Reading the interface between a nanobody and a GYD domain

The starting design was a 118-residue nanobody, modelled against a GYD domain superfamily sequence from the TACK group of archaea.

Target: MYFVTLVKFRKKPSKEDFEEFDKLEKEFSKKGLKILQDLYTLGRYDNVMVIEAPDEKTVMSFLLRQSHVVATETLTAIPKEEARRLT

Starting nanobody: QVQLVESGGGLVRPGGSLRLSCAASGSKFYRYDLGWYRQAPGKQRELVARIRIDGSTNYADSVKGRFTISRDNAKNAVYLQMNSLKPEDTAVYYCNADLSRLVGEEYWGQGTQVTVSS

The predicted pose of the binder on its target:
């Protein structure tokens, strides 16, 4: 399943916060979570991730582990060709 | 960003065994689903075995029970243990690392020849 996560920092992330993000990515990769795109953005949001994962619970668990540093909005998504087939 | 180098191919008699290894260079090897593919002369490349980032595996029906894929993320390596080899297993074997079909980030090794012959 595909997800788009819009991220807003609650605080300026420290070097240690970035190291923890890397550790969590490695941990959740063992549960099937892949970060396909990871972009830092200007404007309302600070970061956008495109995530592939088995289910919503995997993504939610990943994001909740970081909830003291980030606020998130997560969209469920499908590729264009899959969306095209629904009509 | 990822370079893959296969080794362990060779000539073996029917019923024999080989262990293929694939060494990867680059960071964050744990992000990739890994696989072994093979291509015999005049045939299309086919999936032999895949191991995903969660450790789950898939095998081609023709190799189930005879071949075992494994990964070692600490050593940046993927392995294929091939037992009870048959002449039909003769092919060039390719290592593959795949992030996602969505973004098209996929890497291939150069291949290693496996020949099963009397």
């Amino acid at each position: 399943m595909y997800f788009v996560t819009l991220v807003k920092f609650r605080k300026k992330p420290s070097k240690e916060d970035f190291e923890e993000f890397d550790k969590l990515e490695k941990e959740f990769s063992k549960k099937g979570l892949k970060i396909l795109q990871d972009l830092y953005t200007l404007g309302r949001y600070d970061n956008v991730m495109v995530i592939e994962a088995p289910d919503e619970k995997t993504v939610m668990s990943f994001l909740l582990r970081q909830s003291h540093v980030v606020a998130t909005e997560t969209l469920t998504a499908i590729p264009k060709e899959e969306a095209r087939r629904l009509t | 960003q990822v370079q893959l180098v296969e080794s362990g191919g060779g000539l073996v008699r029917p019923g024999g065994s080989l262990r293929l290894s694939c060494a990867a260079s680059g960071s964050k090897f744990y992000r990739y689903d890994l696989g072994w593919y093979r291509q015999a002369p005049g045939k299309q490349r086919e999936l032999v075995a895949r191991i995903r980032i969660d450790g789950s595996t898939n095998y081609a029906d023709s190799v189930k029970g005879r071949f075992t894929i494994s990964r070692d993320n600490a050593k940046n390596a993927v392995y294929l243990q091939m037992n009870s080899l048959k002449p039909e297993d003769t092919a060039v074997y390719y290592c593959n690392a795949d992030l996602s079909r969505l973004v098209g980030e996929e890497y291939w090794g150069q291949g290693t020849q496996v020949t099963v012959s009397s």

Residues are numbered sequentially along each chain, not by an antibody scheme. Every structure and effect described here is a model's prediction, untested by experiment.

All three binding loops reached the target. In CDR1, Tyr30 lay against the target's helical Lys26 and Ser29. Arg31 formed a salt bridge with target Glu25 and a hydrogen bond to the backbone of target Ile35, while Asp33 paired with target Lys34 on a strand. In CDR2, Ile53 rested against target Ser29, Gly32 and Lys34. In CDR3, Leu99, Ser100 and Leu102 gathered around target Leu36, with Leu99 also making a backbone hydrogen bond to target Lys34 and Leu102 reaching target Tyr2 and Pro79.

Each mutant was made from, and compared with, the best design so far, called the incumbent.

Mutant 1. D33G, in CDR1, was predicted to weaken binding greatly. The binder's Asp33 had offered a negative charge to target Lys34. Glycine has no side chain to make that salt bridge and also loosens the backbone, either of which may explain why no reliable pose emerged.

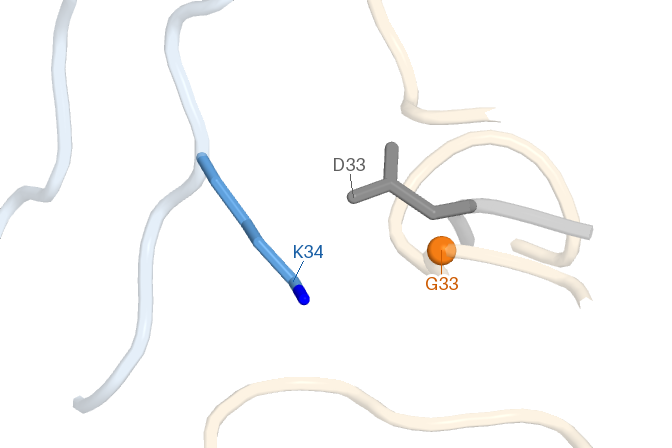
D33G beside target Lys34, with the old side chain in gray, the new residue in orange and the target in blue. The close-ups each come from a single predicted structure, whose polar contacts are dashed; a bond that most other predictions lack is treated as absent in the text.

Mutant 2. With I53F in CDR2 and D98N in CDR3, predicted affinity fell sharply, and the binder could not be placed with confidence. Phenylalanine may have been too bulky for the spot Ile53 occupied beside target Gly32. However, Asp98, which grazed target Lys34, lost its charge at the same time, so the blame could not be assigned.

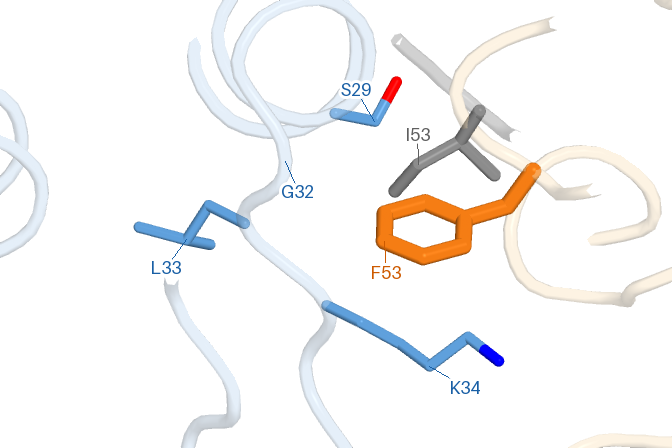
I53F with target Ser29, Gly32, Leu33 and Lys34.

Mutant 3. D54I, in CDR2, made the modelled interaction much weaker and left its geometry uncertain. The binder's Asp54 had only brushed target Ser29 through Gly32. That stretch includes Lys30 and Lys31, so an acid may have supplied an attraction at a distance that hydrophobic isoleucine could not.

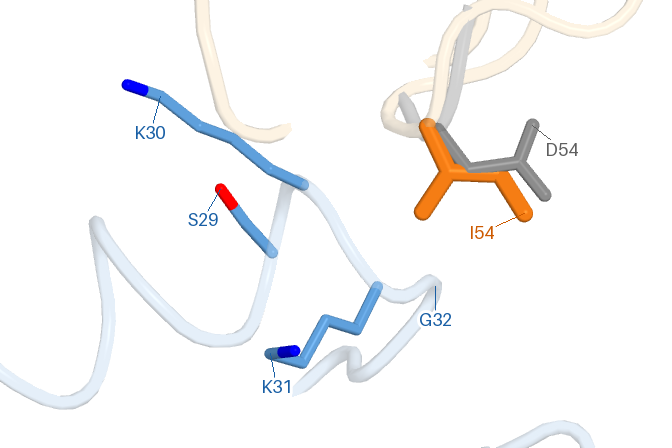
D54I overlaid on the incumbent's pose, near target Ser29, Lys30, Lys31 and Gly32.

Mutant 4. D33Y was predicted to diminish binding severely, with no dependable pose. Tyrosine can donate or accept a hydrogen bond, but it is bulky and neutral. As with glycine, the likely cost was the salt bridge to target Lys34.

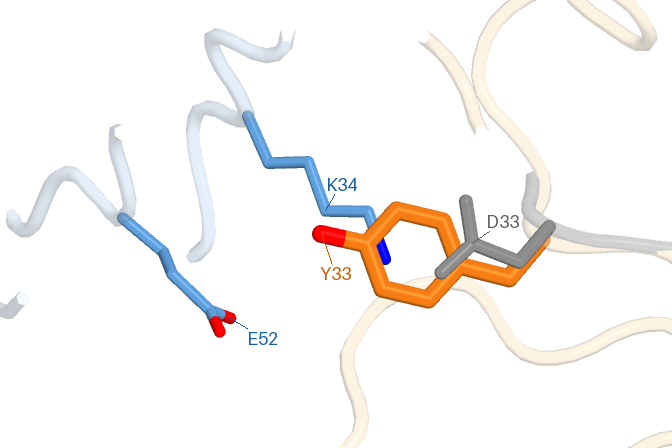
D33Y overlaid on the incumbent's pose, with target Lys34 and Glu52.

Mutant 5. The pair I53V and L99S lowered predicted affinity steeply, and no convincing complex formed. Valine shortened the side chain facing target Ser29, Gly32 and Lys34, while serine removed the leucine that had covered target Leu36. Both reduced hydrophobic surface, but their effects were not separable.

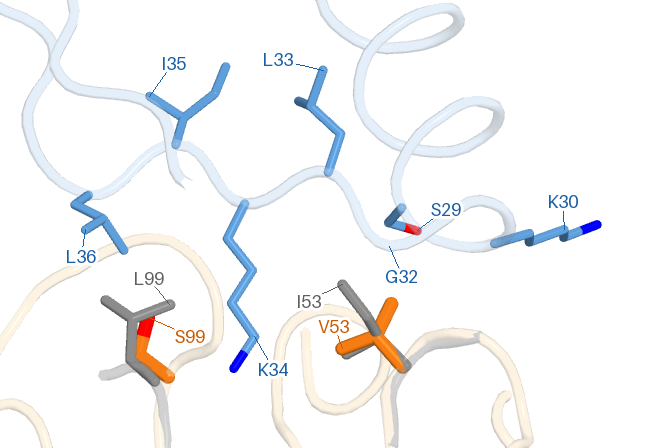
I53V and L99S overlaid on the incumbent's pose, along target Ser29, Gly32, Lys34 and Leu36.

Mutant 6. I53N was predicted to strengthen binding greatly, and this mutant became the incumbent. Like isoleucine, Asn53 lay against target Gly32 and Lys34, but it also hydrogen-bonded to the backbone of target Ser29 and Leu33. Where a helix gives way to a loop, backbone groups often lack partners, which an amide can provide. The binder's Tyr30 also gained a hydrogen bond to target Glu25 and a backbone one to target Ser29.

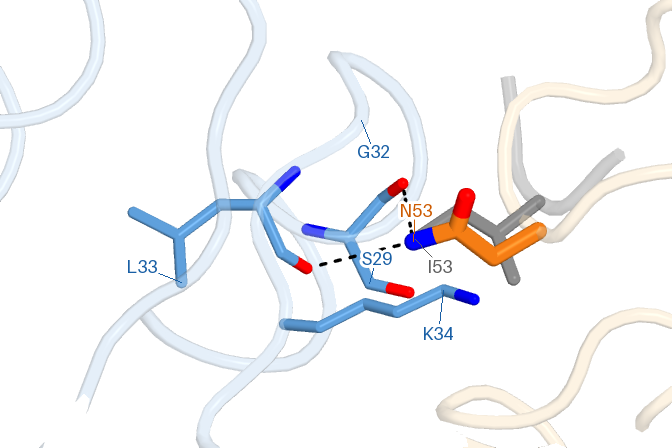
I53N with target Ser29, Gly32, Leu33 and Lys34.

Mutant 7. R31T, in CDR1, increased predicted affinity and joined Asn53 in the incumbent. Arg31 had formed a salt bridge with target Glu25, whereas Thr31 only skimmed target Ser29 and Lys34. The binder also lost a salt bridge from Lys28 to target Asp22 and the hydrogen bond from Tyr30 to target Glu25. Asn53 gained a further hydrogen bond to target Ser29, perhaps because the loops settled differently, but the contacts did not fully explain the improvement.

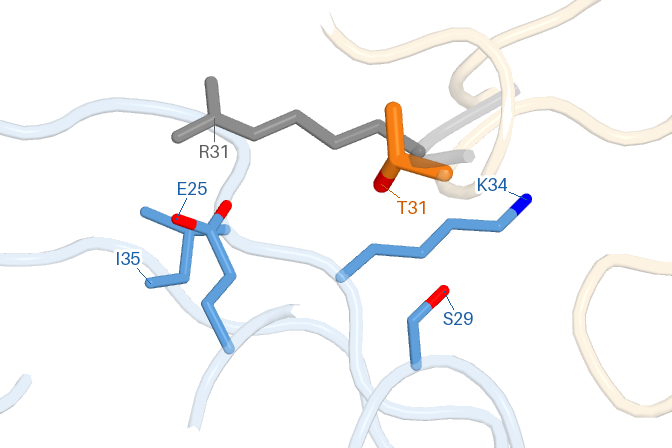
R31T with target Glu25, Ser29, Lys34 and Ile35.

Mutant 8. After Y30N, the modelled interaction became far weaker and could not be reliably positioned. The binder's Tyr30 had lain across target Glu25, Lys26 and Ser29, with a backbone hydrogen bond to the serine. Asparagine was probably too small and polar to cover that helix surface.

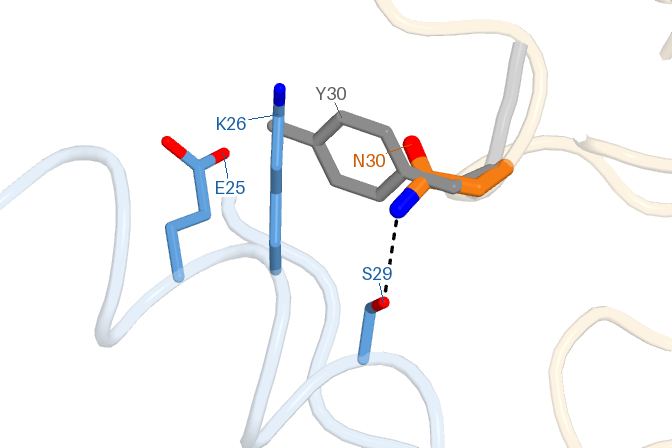
Y30N with target Glu25, Lys26 and Ser29.

Mutant 9. N53T was predicted to weaken binding. Threonine kept a hydrogen bond to the backbone of target Ser29, but gave up asparagine's other hydrogen bonds and its contact with target Gly32 and Lys34. The binder's Tyr30 lost its backbone bond to target Ser29 too. A short hydroxyl side chain apparently could not span what the amide had.

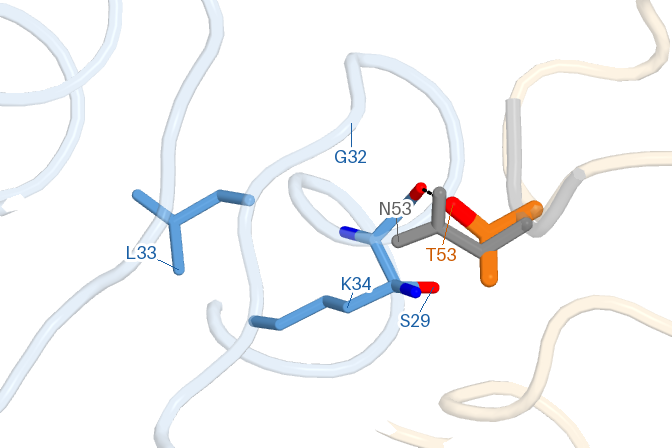
N53T with target Ser29, Gly32, Leu33 and Lys34.

Mutant 10. Together, Y30W in CDR1 and G104R in CDR3 were predicted to boost binding, and both entered the incumbent. Trp30 kept tyrosine's contacts with target Glu25, Lys26 and Ser29, including the backbone hydrogen bond. Binder position 104 made no lasting contact as either glycine or arginine. A broader ring against the helix was a plausible explanation, but neither replacement was tried alone.

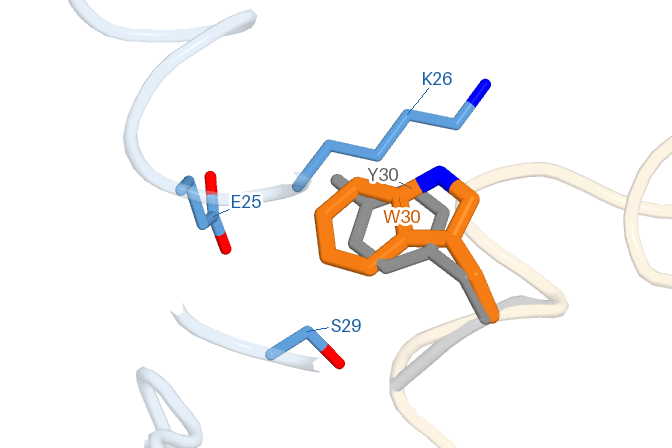
Y30W with target Glu25, Lys26 and Ser29.

Mutant 11. D98T left predicted affinity essentially unchanged and was not adopted. Both aspartate and threonine made only glancing contact with target Lys34. The binder's Arg52 no longer sat close to that lysine, but separating these like charges brought no evident net benefit.

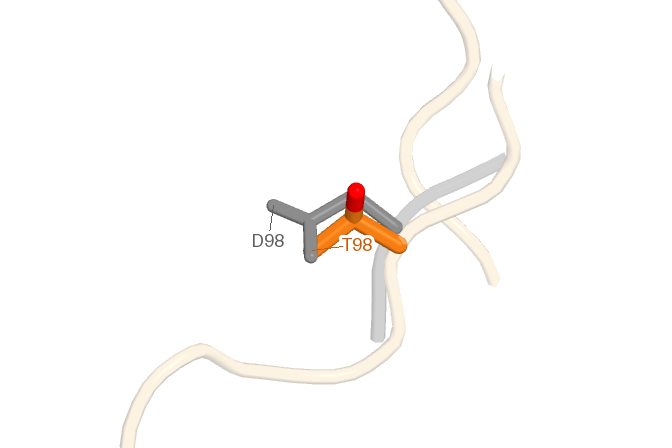
D98T, with no target residue near enough to be drawn.

Mutant 12. Combining D54P with S100A in CDR3 was predicted to weaken binding drastically, and no trustworthy pose was found. Proline removed the acid near target Lys30 and Lys31 and constrained the backbone. Ser100 had touched target Leu36 and hydrogen-bonded to target Glu52, a bond that alanine's side chain cannot make. Either change could have been responsible.

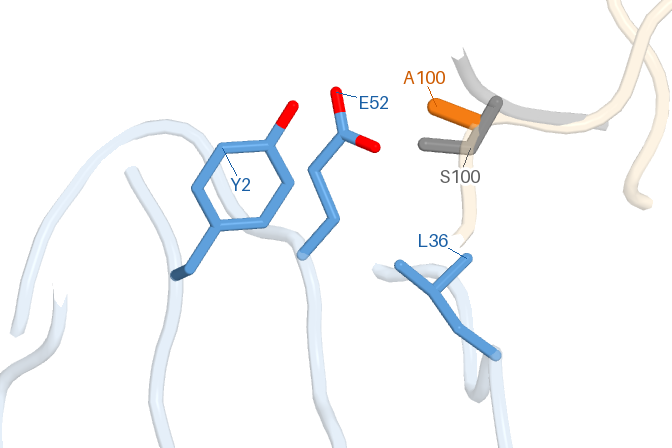
S100A overlaid on the incumbent's pose, with target Tyr2, Leu36 and Glu52.

Mutant 13. The modelled interaction got much weaker with D54M and L102F, leaving the binder's placement in doubt. Methionine again removed the charge at binder position 54. Phenylalanine put a rigid ring where Leu102 had nestled against target Tyr2, Leu36 and Pro79. It may have fitted poorly, though this pair could not establish that.

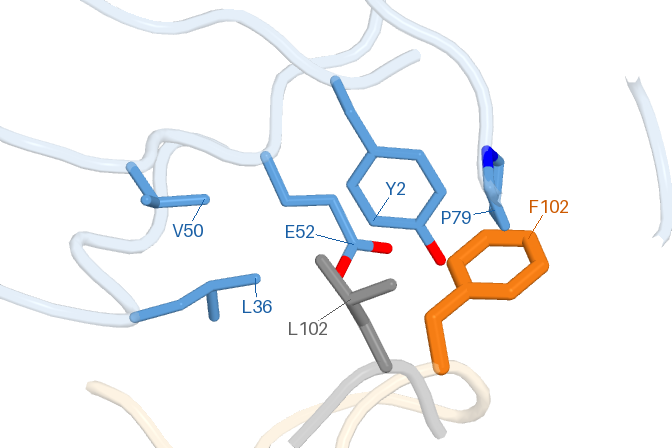
L102F overlaid on the incumbent's pose, among target Tyr2, Leu36, Val50, Glu52 and Pro79.

Mutant 14. K28R and D33Y, both in CDR1, caused a large decrease in predicted affinity, without a credible pose. The binder's Lys28 by then formed a salt bridge with target Glu25, and arginine preserved its charge. D33Y, which removed the partner of target Lys34 and had already been damaging alone, was the likelier cause.

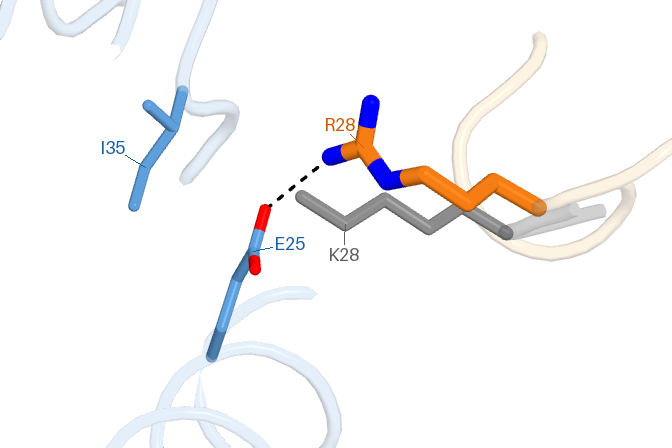
K28R with target Glu25 and Ile35.

Mutant 15. W30E with L99Q was predicted to diminish binding heavily, and the model settled on no firm arrangement. Glutamate replaced the ring on the target helix with an acid near target Glu25. Glutamine put a polar group where Leu99 had met target Leu36. Both seemed poor chemical matches, but their shares were unknown.

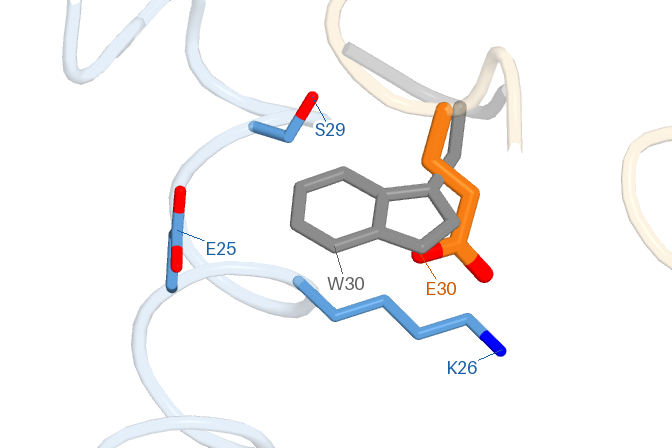
W30E overlaid on the incumbent's pose, with target Glu25, Lys26 and Ser29.

Mutant 16. With D54R, predicted affinity dropped markedly and the pose became unreliable. Arginine reversed the charge facing target Lys30 and Lys31. Every mutant lacking the binder's Asp54 had fared badly, consistent with an electrostatic role, although aspartate might also have supported the shape of CDR2.

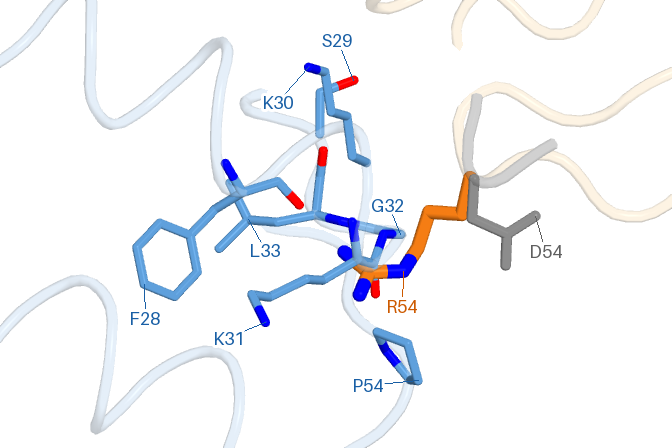
D54R overlaid on the incumbent's pose, near target Ser29, Lys30, Lys31 and Gly32.

Mutant 17. D33Y, paired with V103T in CDR3, was predicted to weaken binding greatly. Here a pose was obtained, in which Tyr33 leaned on target Lys34 and hydrogen-bonded to target Glu52. Val103 had lightly touched target Leu36 and Gln37, and threonine retained only the latter. The binder's Thr31 gained a backbone hydrogen bond to target Lys34, and its Arg52 was no longer close to that lysine. These gains apparently did not repay the lost salt bridge, though V103T may have contributed.

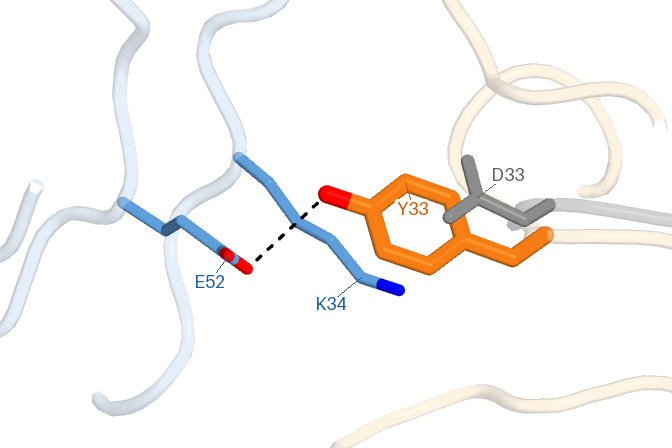
D33Y with target Lys34 and Glu52.

Mutant 18. N53P made the modelled interaction weaker. Proline touched target Ser29 and Lys34 but, having no hydrogen-bond donor, made none of asparagine's bonds. The binder's Trp30 also lost its backbone bond to target Ser29. New contact between binder Val103 and target Leu36, and the separation of binder Arg52 from target Lys34, seemingly did not compensate.

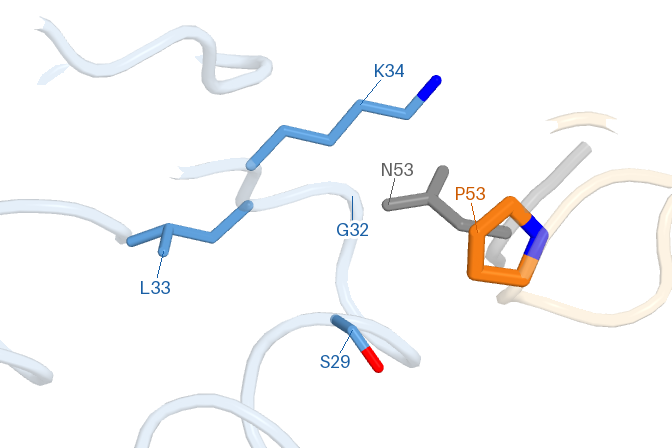
N53P with target Ser29, Gly32, Leu33 and Lys34.

The best design overall was mutant 10, carrying Y30W, R31T, I53N and G104R. Its interface was modelled with confidence, and its predicted binding was far stronger than that of the starting design.

Final nanobody: QVQLVESGGGLVRPGGSLRLSCAASGSKFWTYDLGWYRQAPGKQRELVARIRNDGSTNYADSVKGRFTISRDNAKNAVYLQMNSLKPEDTAVYYCNADLSRLVREEYWGQGTQVTVSS

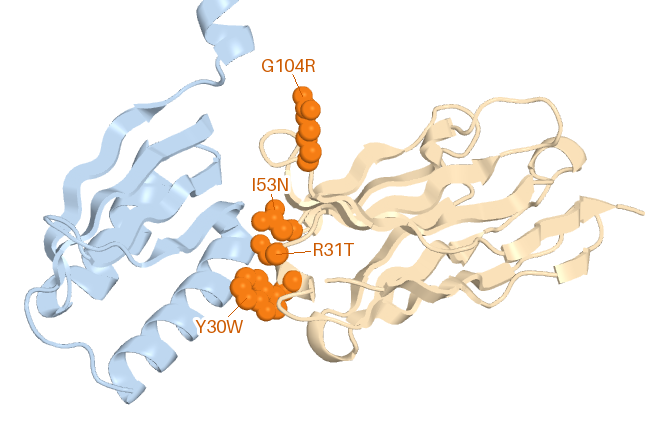
The whole final complex, with the target in pale blue, the binder in pale orange and the side chains that differ from the start as orange spheres.

For this target, the predictions favored a large aromatic at binder position 30, lying across the helix at target Glu25, Lys26 and Ser29. They favored asparagine at binder position 53, hydrogen-bonding to the target backbone where that helix ends, and threonine over arginine at 31. They also favored two binder aspartates, Asp33 paired with target Lys34 and Asp54 near target Lys30 and Lys31. The binder's Leu99 and Leu102 covered target Leu36, while its Ser100 bonded to target Glu52 and its Lys28 to target Glu25, but these were changed only in pairs, so their individual importance remained less certain.

The changes to avoid, on these predictions, were removing either aspartate, exchanging the ring at binder position 30 for a small polar group, and giving up the amide at 53. Even Asp54, which made hardly any direct contact, tolerated none of the replacements tried.